The target is a CysS/YqeB C-terminal domain-containing protein from Streptosporangiaceae.

Target sequence: MPVTPPAAGHVTLGELTRACEQRFGAALGAHNTAEATQAVLDLEAEITKWAADTEEDEGGVDEAREVLRHLVAGLGRLADTSEPRDRLAPLVEPLLGLRERLRERGAYDSADELREALAAGGVSIEDGPDGPRWTVRG

Starting minibinder: SRREEEEREREEREEEFEEEVEELLEELEEMLERLERREGDEDEDEEKKLFLEALSEVIDYLKQFPDSDDAVMLLKIILPMLKKMAD

Computed backbone of the complex, before any changes:
């Protein structure tokens, strides 16, 4: 099928790239791995079509490929932190350590404030004989 | 035009989120610098070390995963308490 150059006001590769990037960002925020993956696949398909249909390197193919590489790296990060607890552990564990130290020194008001702030953020702490446990709501 | 409107709203939300992350990092880094400059007695030095370690790990995490809505929301909710502990 012959490829016509984009007419004025029609979608360019740059606009398609930004749209896929926006879809990917929304999918990351929603932790929707299927949609994040689809956005990456859609961008690859568009790059392939544009690269095949033009002999000039203009039109943003190189830039689109750089965006594609960034999105693939983002899929890797998403895979590493797909569970809410795993995503928050590097944040919550240092704060729990601080809370436990405060309790050891008798600073119970500060430790309670930290616990309440974490609970407001969706992190519930349960103290037990083996130390604190924590869970993420939802 | 509905697609264009939705895309514009998404771009605006992403810029706002990025600005929120930058502001949060600035506040956390300021807090870290204040704590590092502050001199205290030996008991306060131990609590200060624990707070510095926790804060540094929090800052490193946010820099590594600045697009985590859950982490940013949690940090914004606990930020007032962290500021009180840094004073």
């Amino acid at each position: 099928m012959p490829v016509t150059p984009p007419a004025a006001g029609h979608v360019t590769l740059g606009e398609l790239t930004r749209a896929c990037e926006q879809r990917f960002g929304a999918a990351l925020g929603a932790h929707n791995t299927a949609e994040a993956t689809q956005a990456v696949l859609d961008l690859e398909a568009e790059i392939t079509k544009w690269a095949a249909d033009t002999e000039e390197d203009e039109g943003g193919v190189d830039e689109a490929r750089e965006v594609l590489r960034h999105l693939v790296a983002g899929l890797g990060r998403l895979a590493d932190t797909s569970e809410p607890r795993d995503r928050l552990a590097p944040l919550v564990e240092p704060l729990l350590g601080l809370r436990e130290r405060l309790r050891e020194r008798g600073a119970y008001d500060s430790a309670d404030e930290l616990r309440e702030a974490l609970a407001a953020g969706g992190v519930s702490i349960e103290d037990g004989p083996d130390g604190p446990r924590w869970t993420v709501r939802g | 035009s509905r697609r264009e409107e939705e895309e514009r709203e998404r771009e605006e939300r992403e810029e706002e989120f990025e600005e929120e992350v930058e502001e949060l990092l600035e506040e956390l880094e300021e807090m870290l610098e204040r704590l590092e400059r502050r001199e205290g007695d030996e008991d306060e030095d131990e609590e200060k070390k624990l707070f510095l370690e926790a804060l540094s790990e929090v800052i490193d995490y946010l820099k590594q995963f600045p697009d985590s809505d859950d982490a940013v929301m949690l940090l914004k909710i606990i930020l007032p308490m962290l500021k009180k502990m840094a004073d």

All structures and binding outcomes here are predictions, with no experimental measurements behind them.

## Candidate 1: D70W

With D70W, predicted binding is unchanged. The starting design cannot be placed reliably on the target, and trading an acid in its third helix for a large aromatic leaves the placement uncertain. D70 stays.

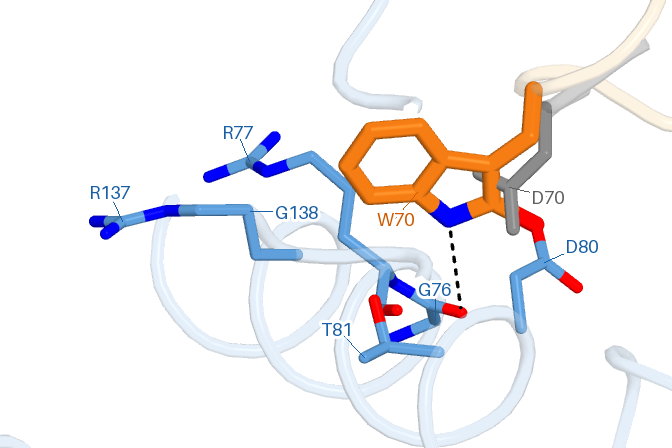
D70W near target R77, D80 and T81, with the old binder laid onto the new pose, the old side chain gray, the new one orange and target residues blue. Each close-up shows one of several predicted models, with close polar atoms joined by dashes; only those that persist from model to model count as bonds in the text.

## Candidate 2: M73R

M73R is expected to enhance affinity. The binder now takes up a defined position, with R73 on the third helix just grazing target G121. So light a touch does not explain the gain, though replacing a hydrophobic side chain with a charged one may discourage competing orientations. This becomes the best design so far.

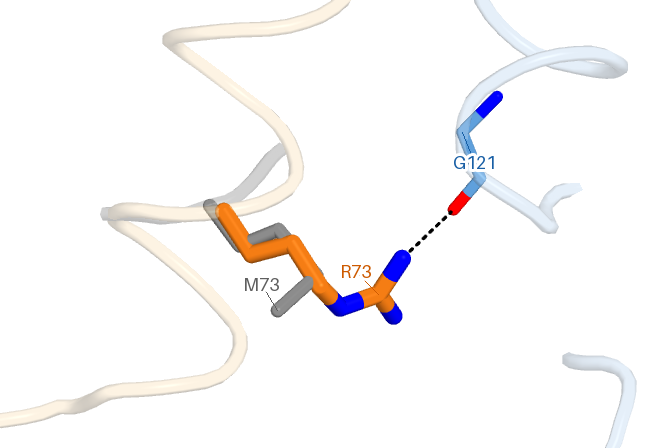
M73R beside target G121.

## Candidate 3: Y61L

Predicted affinity decreases sharply with Y61L. On the binder's second helix, Y61 rests against target P90 and L91 and hydrogen-bonds to the backbone of R87. Leucine is shorter and has no polar group, which may be why the variant finds no dependable binding mode. Y61 is kept.

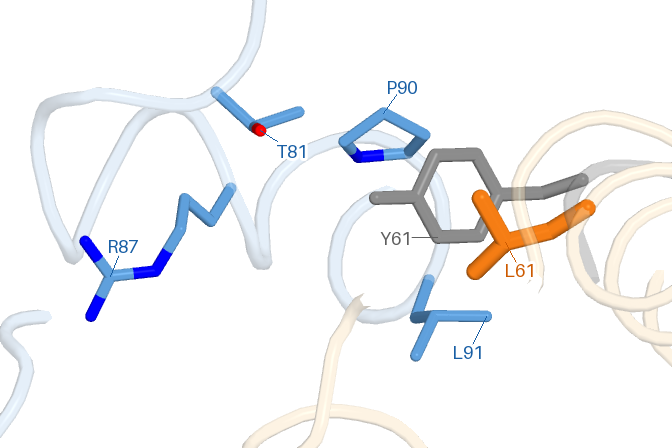
Y61L laid onto the earlier design's pose, near target R87, P90 and L91.

## Candidate 4: Y61I

Y61I underperforms in silico. Like leucine, isoleucine lacks tyrosine's reach and its hydrogen bond to the target backbone, and the pose again becomes uncertain. Hydrophobicity alone seems insufficient here, and the substitution is dropped.

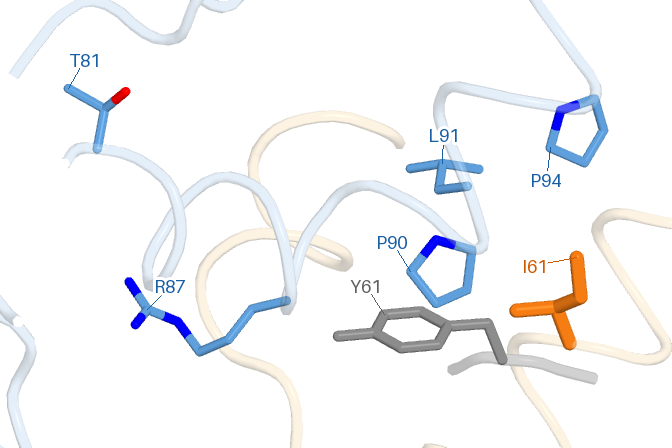
Y61I near target R87, P90, L91 and P94.

## Candidate 5: A54F

A54F leaves predicted binding about the same. Alanine on the second helix meets target P94 and L98, whereas phenylalanine meets P94 and L95. Meanwhile, binder E47 loses touch with target R105, and binder I78 with target L118. The ring appears to redistribute packing without improving it, so A54 remains.

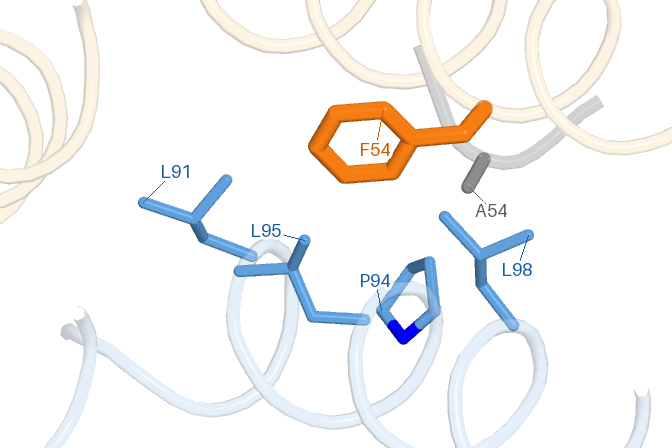
A54F among target P94, L95 and L98.

## Candidate 6: L74E

L74E is expected to reduce affinity. From the third helix, L74 covers target G121 and V123. A carboxylate is costly to shield from water against such a nonpolar surface, a plausible reason the variant no longer docks convincingly. Leucine is retained.

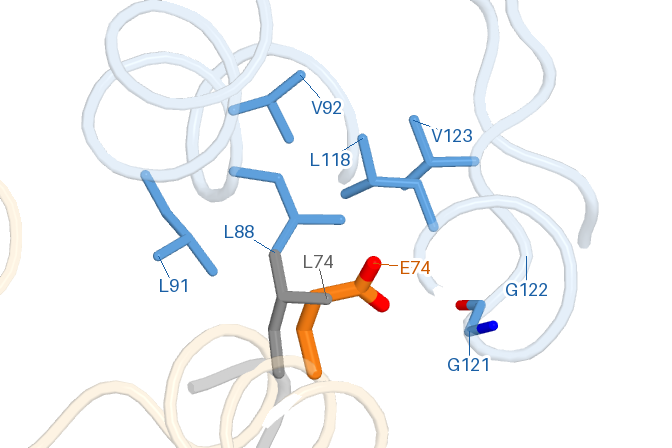
L74E facing target L88, G121 and V123.

## Candidate 7: R10H

Predicted affinity holds steady with R10H. Neither side chain at this first-helix position makes lasting contact with the target. Elsewhere, binder L74 reaches target L91, while binder E47, A54 and A71 lose their contacts with target R105, P94 and L91, respectively. These shifts bring no net benefit, and R10 stays.

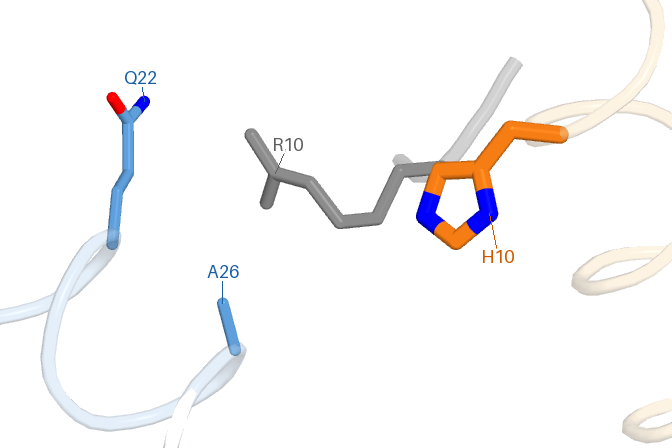
R10H with target Q22 and A26.

## Candidate 8: E57Y

With E57Y, predicted binding is reduced. E57 on the second helix lies against target P94, and with tyrosine the model cannot settle on a placement. Aromatic rings often stack well on proline, but this site may better suit a flexible chain that can turn its charged tip toward water. E57 is kept.

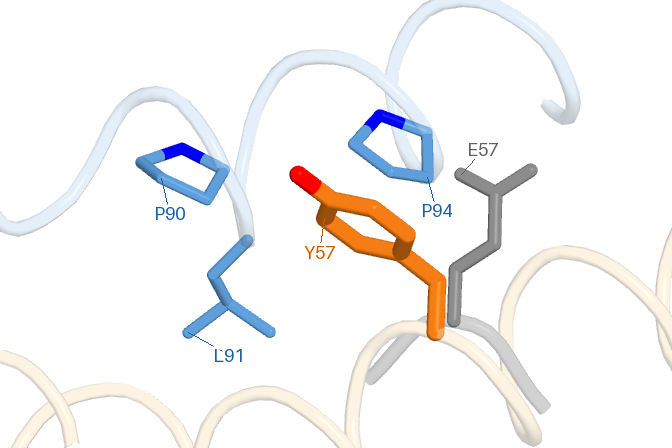
E57Y near target P90, L91 and P94.

## Candidate 9: F51N

F51N underperforms by a wide margin in silico. The phenylalanine, on the second helix, makes a hydrophobic contact with target L98. Small, polar asparagine is a poor match for leucine, which probably contributes to the loss of a defined pose. It is not adopted.

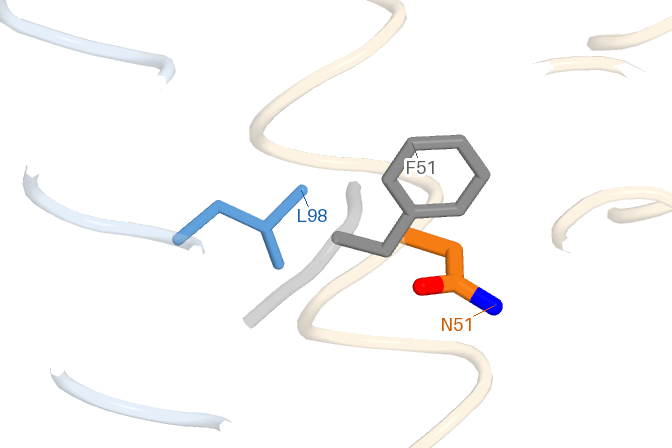
F51N beside target L98.

## Candidate 10: F51H

Predicted affinity decreases with F51H. Histidine preserves a ring, but a smaller and more polar one, and the binder's position is again unresolved. Together with the asparagine result, this suggests a need for nonpolar bulk near target L98. F51 remains.

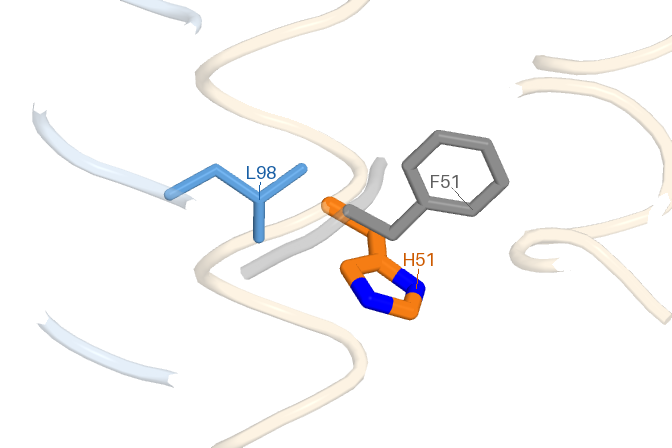
F51H beside target L98.

## Candidate 11: D70P

D70P is expected to weaken binding. In the best design so far, D70 forms a salt bridge with target R87. Proline removes the charge and may also distort the third helix, and either could explain the unreliable docking. Aspartate stays.

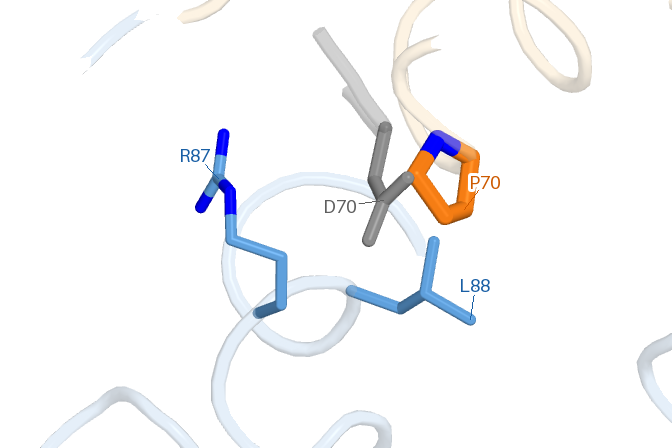
D70P near target R87 and L88.

## Candidate 12: K84P

K84P lowers predicted affinity. Near the end of the third helix, K84 lies alongside target E113 and pairs with its charge. Proline can form neither that salt bridge nor the usual helical backbone hydrogen bond, which may be why no clear pose emerges. K84 is retained.

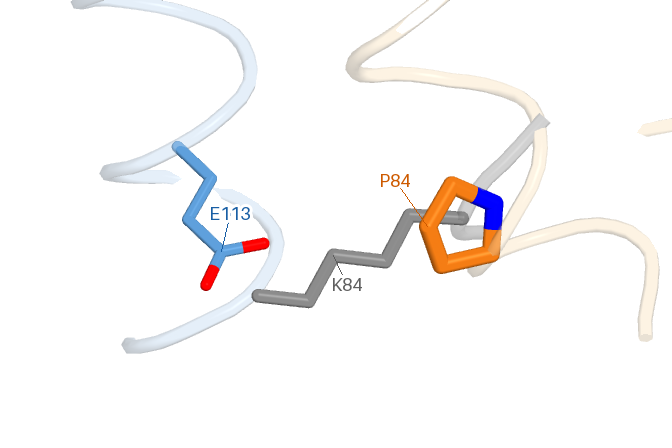
K84P laid onto the earlier design's pose, beside target E113.

## Candidate 13: L75I

Predicted binding is essentially unchanged by L75I. Both isomers contact target L91 from the third helix, so this spot appears to tolerate different branching in a hydrophobic side chain of the same size. The design keeps L75.

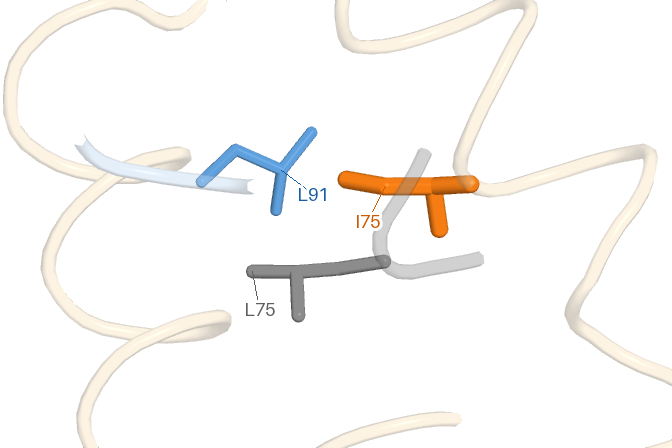
L75I against target L91.

## Candidate 14: F65M

F65M outperforms the best design so far in silico. Neither residue, in the loop between the second and third helices, holds a persistent target contact. Around it, binder S68 now meets target R87 and binder L74 meets target L91. Binder Y61 and A71 both leave L91, and Y61 gives up its hydrogen bond to R87.

Flexible methionine may let the helices seat differently, although these exchanges do not clearly account for the gain. F65M is carried forward with M73R.

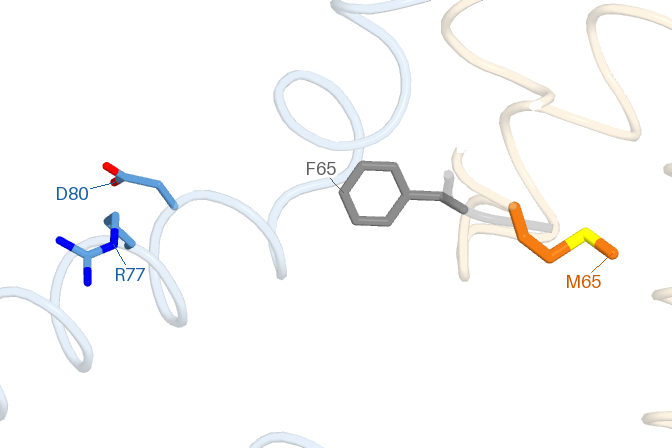
F65M with target R77 and D80.

## Candidate 15: L62A

With L62A, predicted affinity decreases. Neither leucine nor alanine at this second-helix position consistently touches the target. Binder V58 even gains a contact with target L95, and binder Y61 recovers its packing against L91 and its hydrogen bond to R87. Since these gains cannot explain the decline, leucine may matter for supporting the binder's own fold. L62 stays.

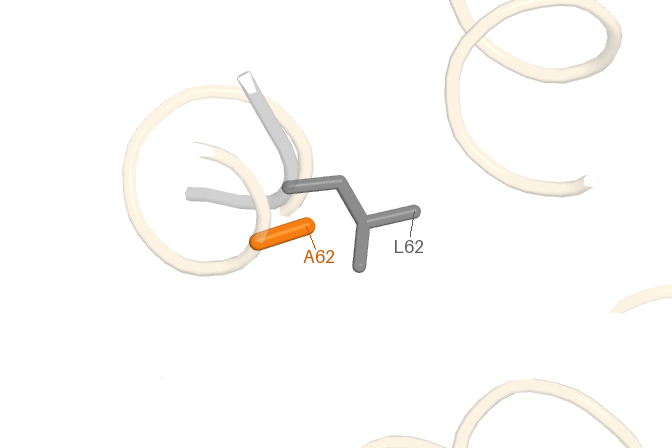
L62A, with no target residue close enough to be drawn.

## Candidate 16: E46A

E46A makes no appreciable difference to predicted affinity. Alanine contacts target R105 from the second helix, as glutamate does, suggesting that the negative charge contributes little in this design. E46 is left in place.

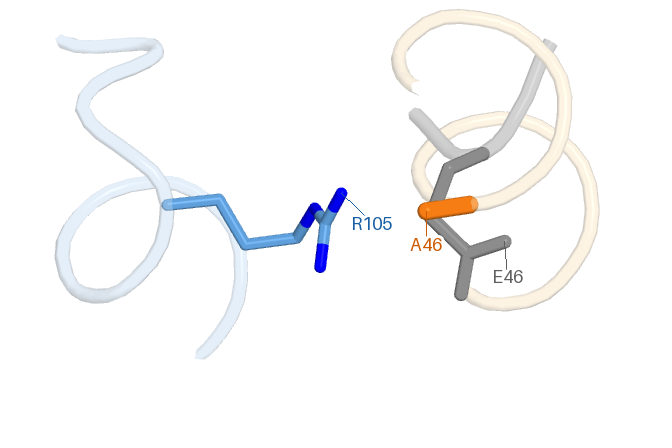
E46A beside target R105.

## Candidate 17: M81L

M81L performs comparably in silico. Methionine on the third helix spans target E113, L114 and A117, while the shorter leucine reaches only E113 and L114. That coverage seems sufficient but offers no advantage, so M81 remains.

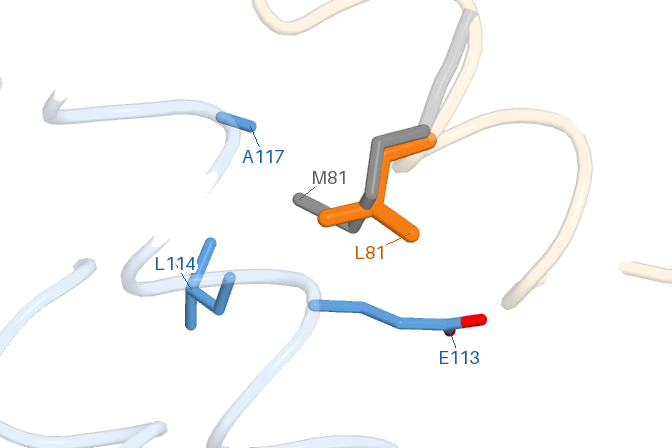
M81L near target E113, L114 and A117, with the old binder laid onto the new pose.

## Candidate 18: Y61R

Y61R is expected to enhance affinity substantially. In the best design so far, Y61 touches only target P90. Arginine lies along P90 and P94, hydrogen-bonds to the P90 backbone and forms a salt bridge with E93. Its long chain can cover the prolines while its charged tip reaches polar partners, a likely advantage over tyrosine, leucine and isoleucine.

Nearby, binder M65 settles against target P90 and L91, and binder V58 moves from L91 to L95. Binder S68 and L74 lose their contacts with R87 and L91, respectively. Y61R joins M73R and F65M in the best design so far.

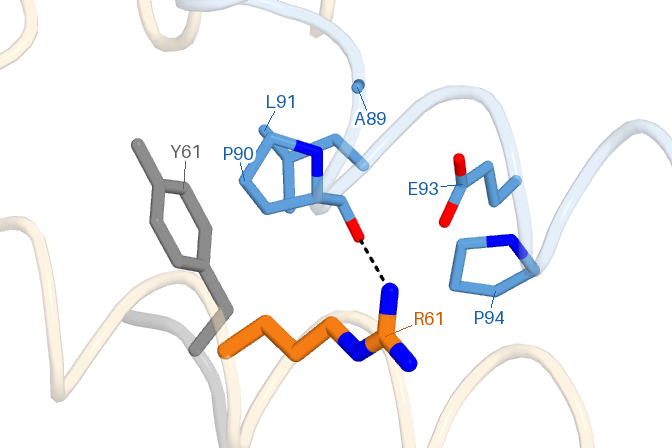
Y61R near target P90, E93 and P94, with the old binder laid onto the new pose.

## Candidate 19: L62A

Now combined with R61, L62A sharply reduces predicted binding. Leucine and alanine each only brush target L91. Binder I78 gains a contact with target L95, while binder E47 and A71 lose theirs with A107 and L91. With so little direct change at position 62, weaker support within the binder is again a plausible cause. L62 is kept.

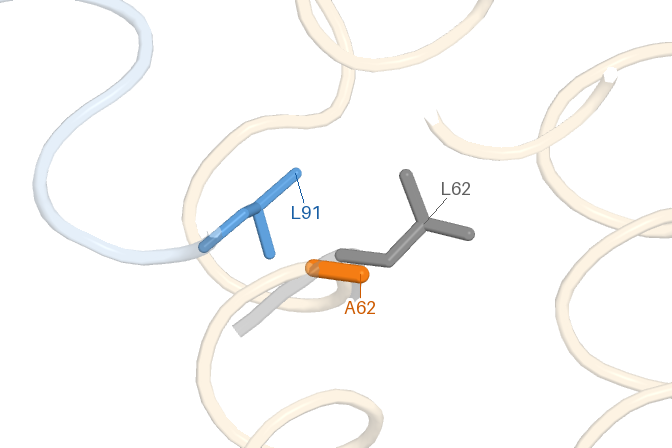
L62A near target L91.

## The final design and what the target favors

The best design overall is candidate 18, carrying Y61R+F65M+M73R. It far outperforms the starting design in silico, and its interface is modelled with confidence.

Final sequence: SRREEEEREREEREEEFEEEVEELLEELEEMLERLERREGDEDEDEEKKLFLEALSEVIDRLKQMPDSDDAVRLLKIILPMLKKMAD

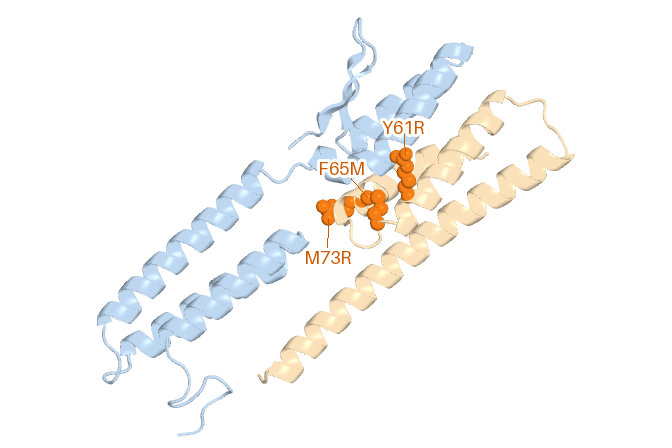
The whole final complex, with the target pale blue, the binder pale orange and the side chains changed by Y61R+F65M+M73R as orange spheres.

The predictions favor a binder whose second and third helices cover the target's nonpolar helical surface. Binder A54, E57 and V58 line target P94, L95 and L98, while M65, A71 and L75 gather around L91. Binder L74 covers target L88, G121 and V123, and I77, I78 and M81 extend the packing over L114, A117, L118, A120 and G121. Aliphatic side chains suit most of this surface, with some freedom of shape at binder positions 75 and 81.

Complementary charges border that patch. The best-supported choice is arginine at binder position 61, which combines proline packing, a backbone hydrogen bond and a salt bridge to target E93. Binder D70 pairs with target R87, K84 with E113, E53 with R101 and E46 with R105, although the charge at 46 appears dispensable. Binder L50 also lies against R101 and R105, and E47 meets L102 and A107 while hydrogen-bonding to S110.

The predictions also favor keeping binder F51, L62 and R73, even though none is a prominent contact in the final model. They argue against polar replacements at 51, an acid at 74, branched aliphatic residues at 61, tyrosine at 57, alanine at 62 and proline at 70 or 84.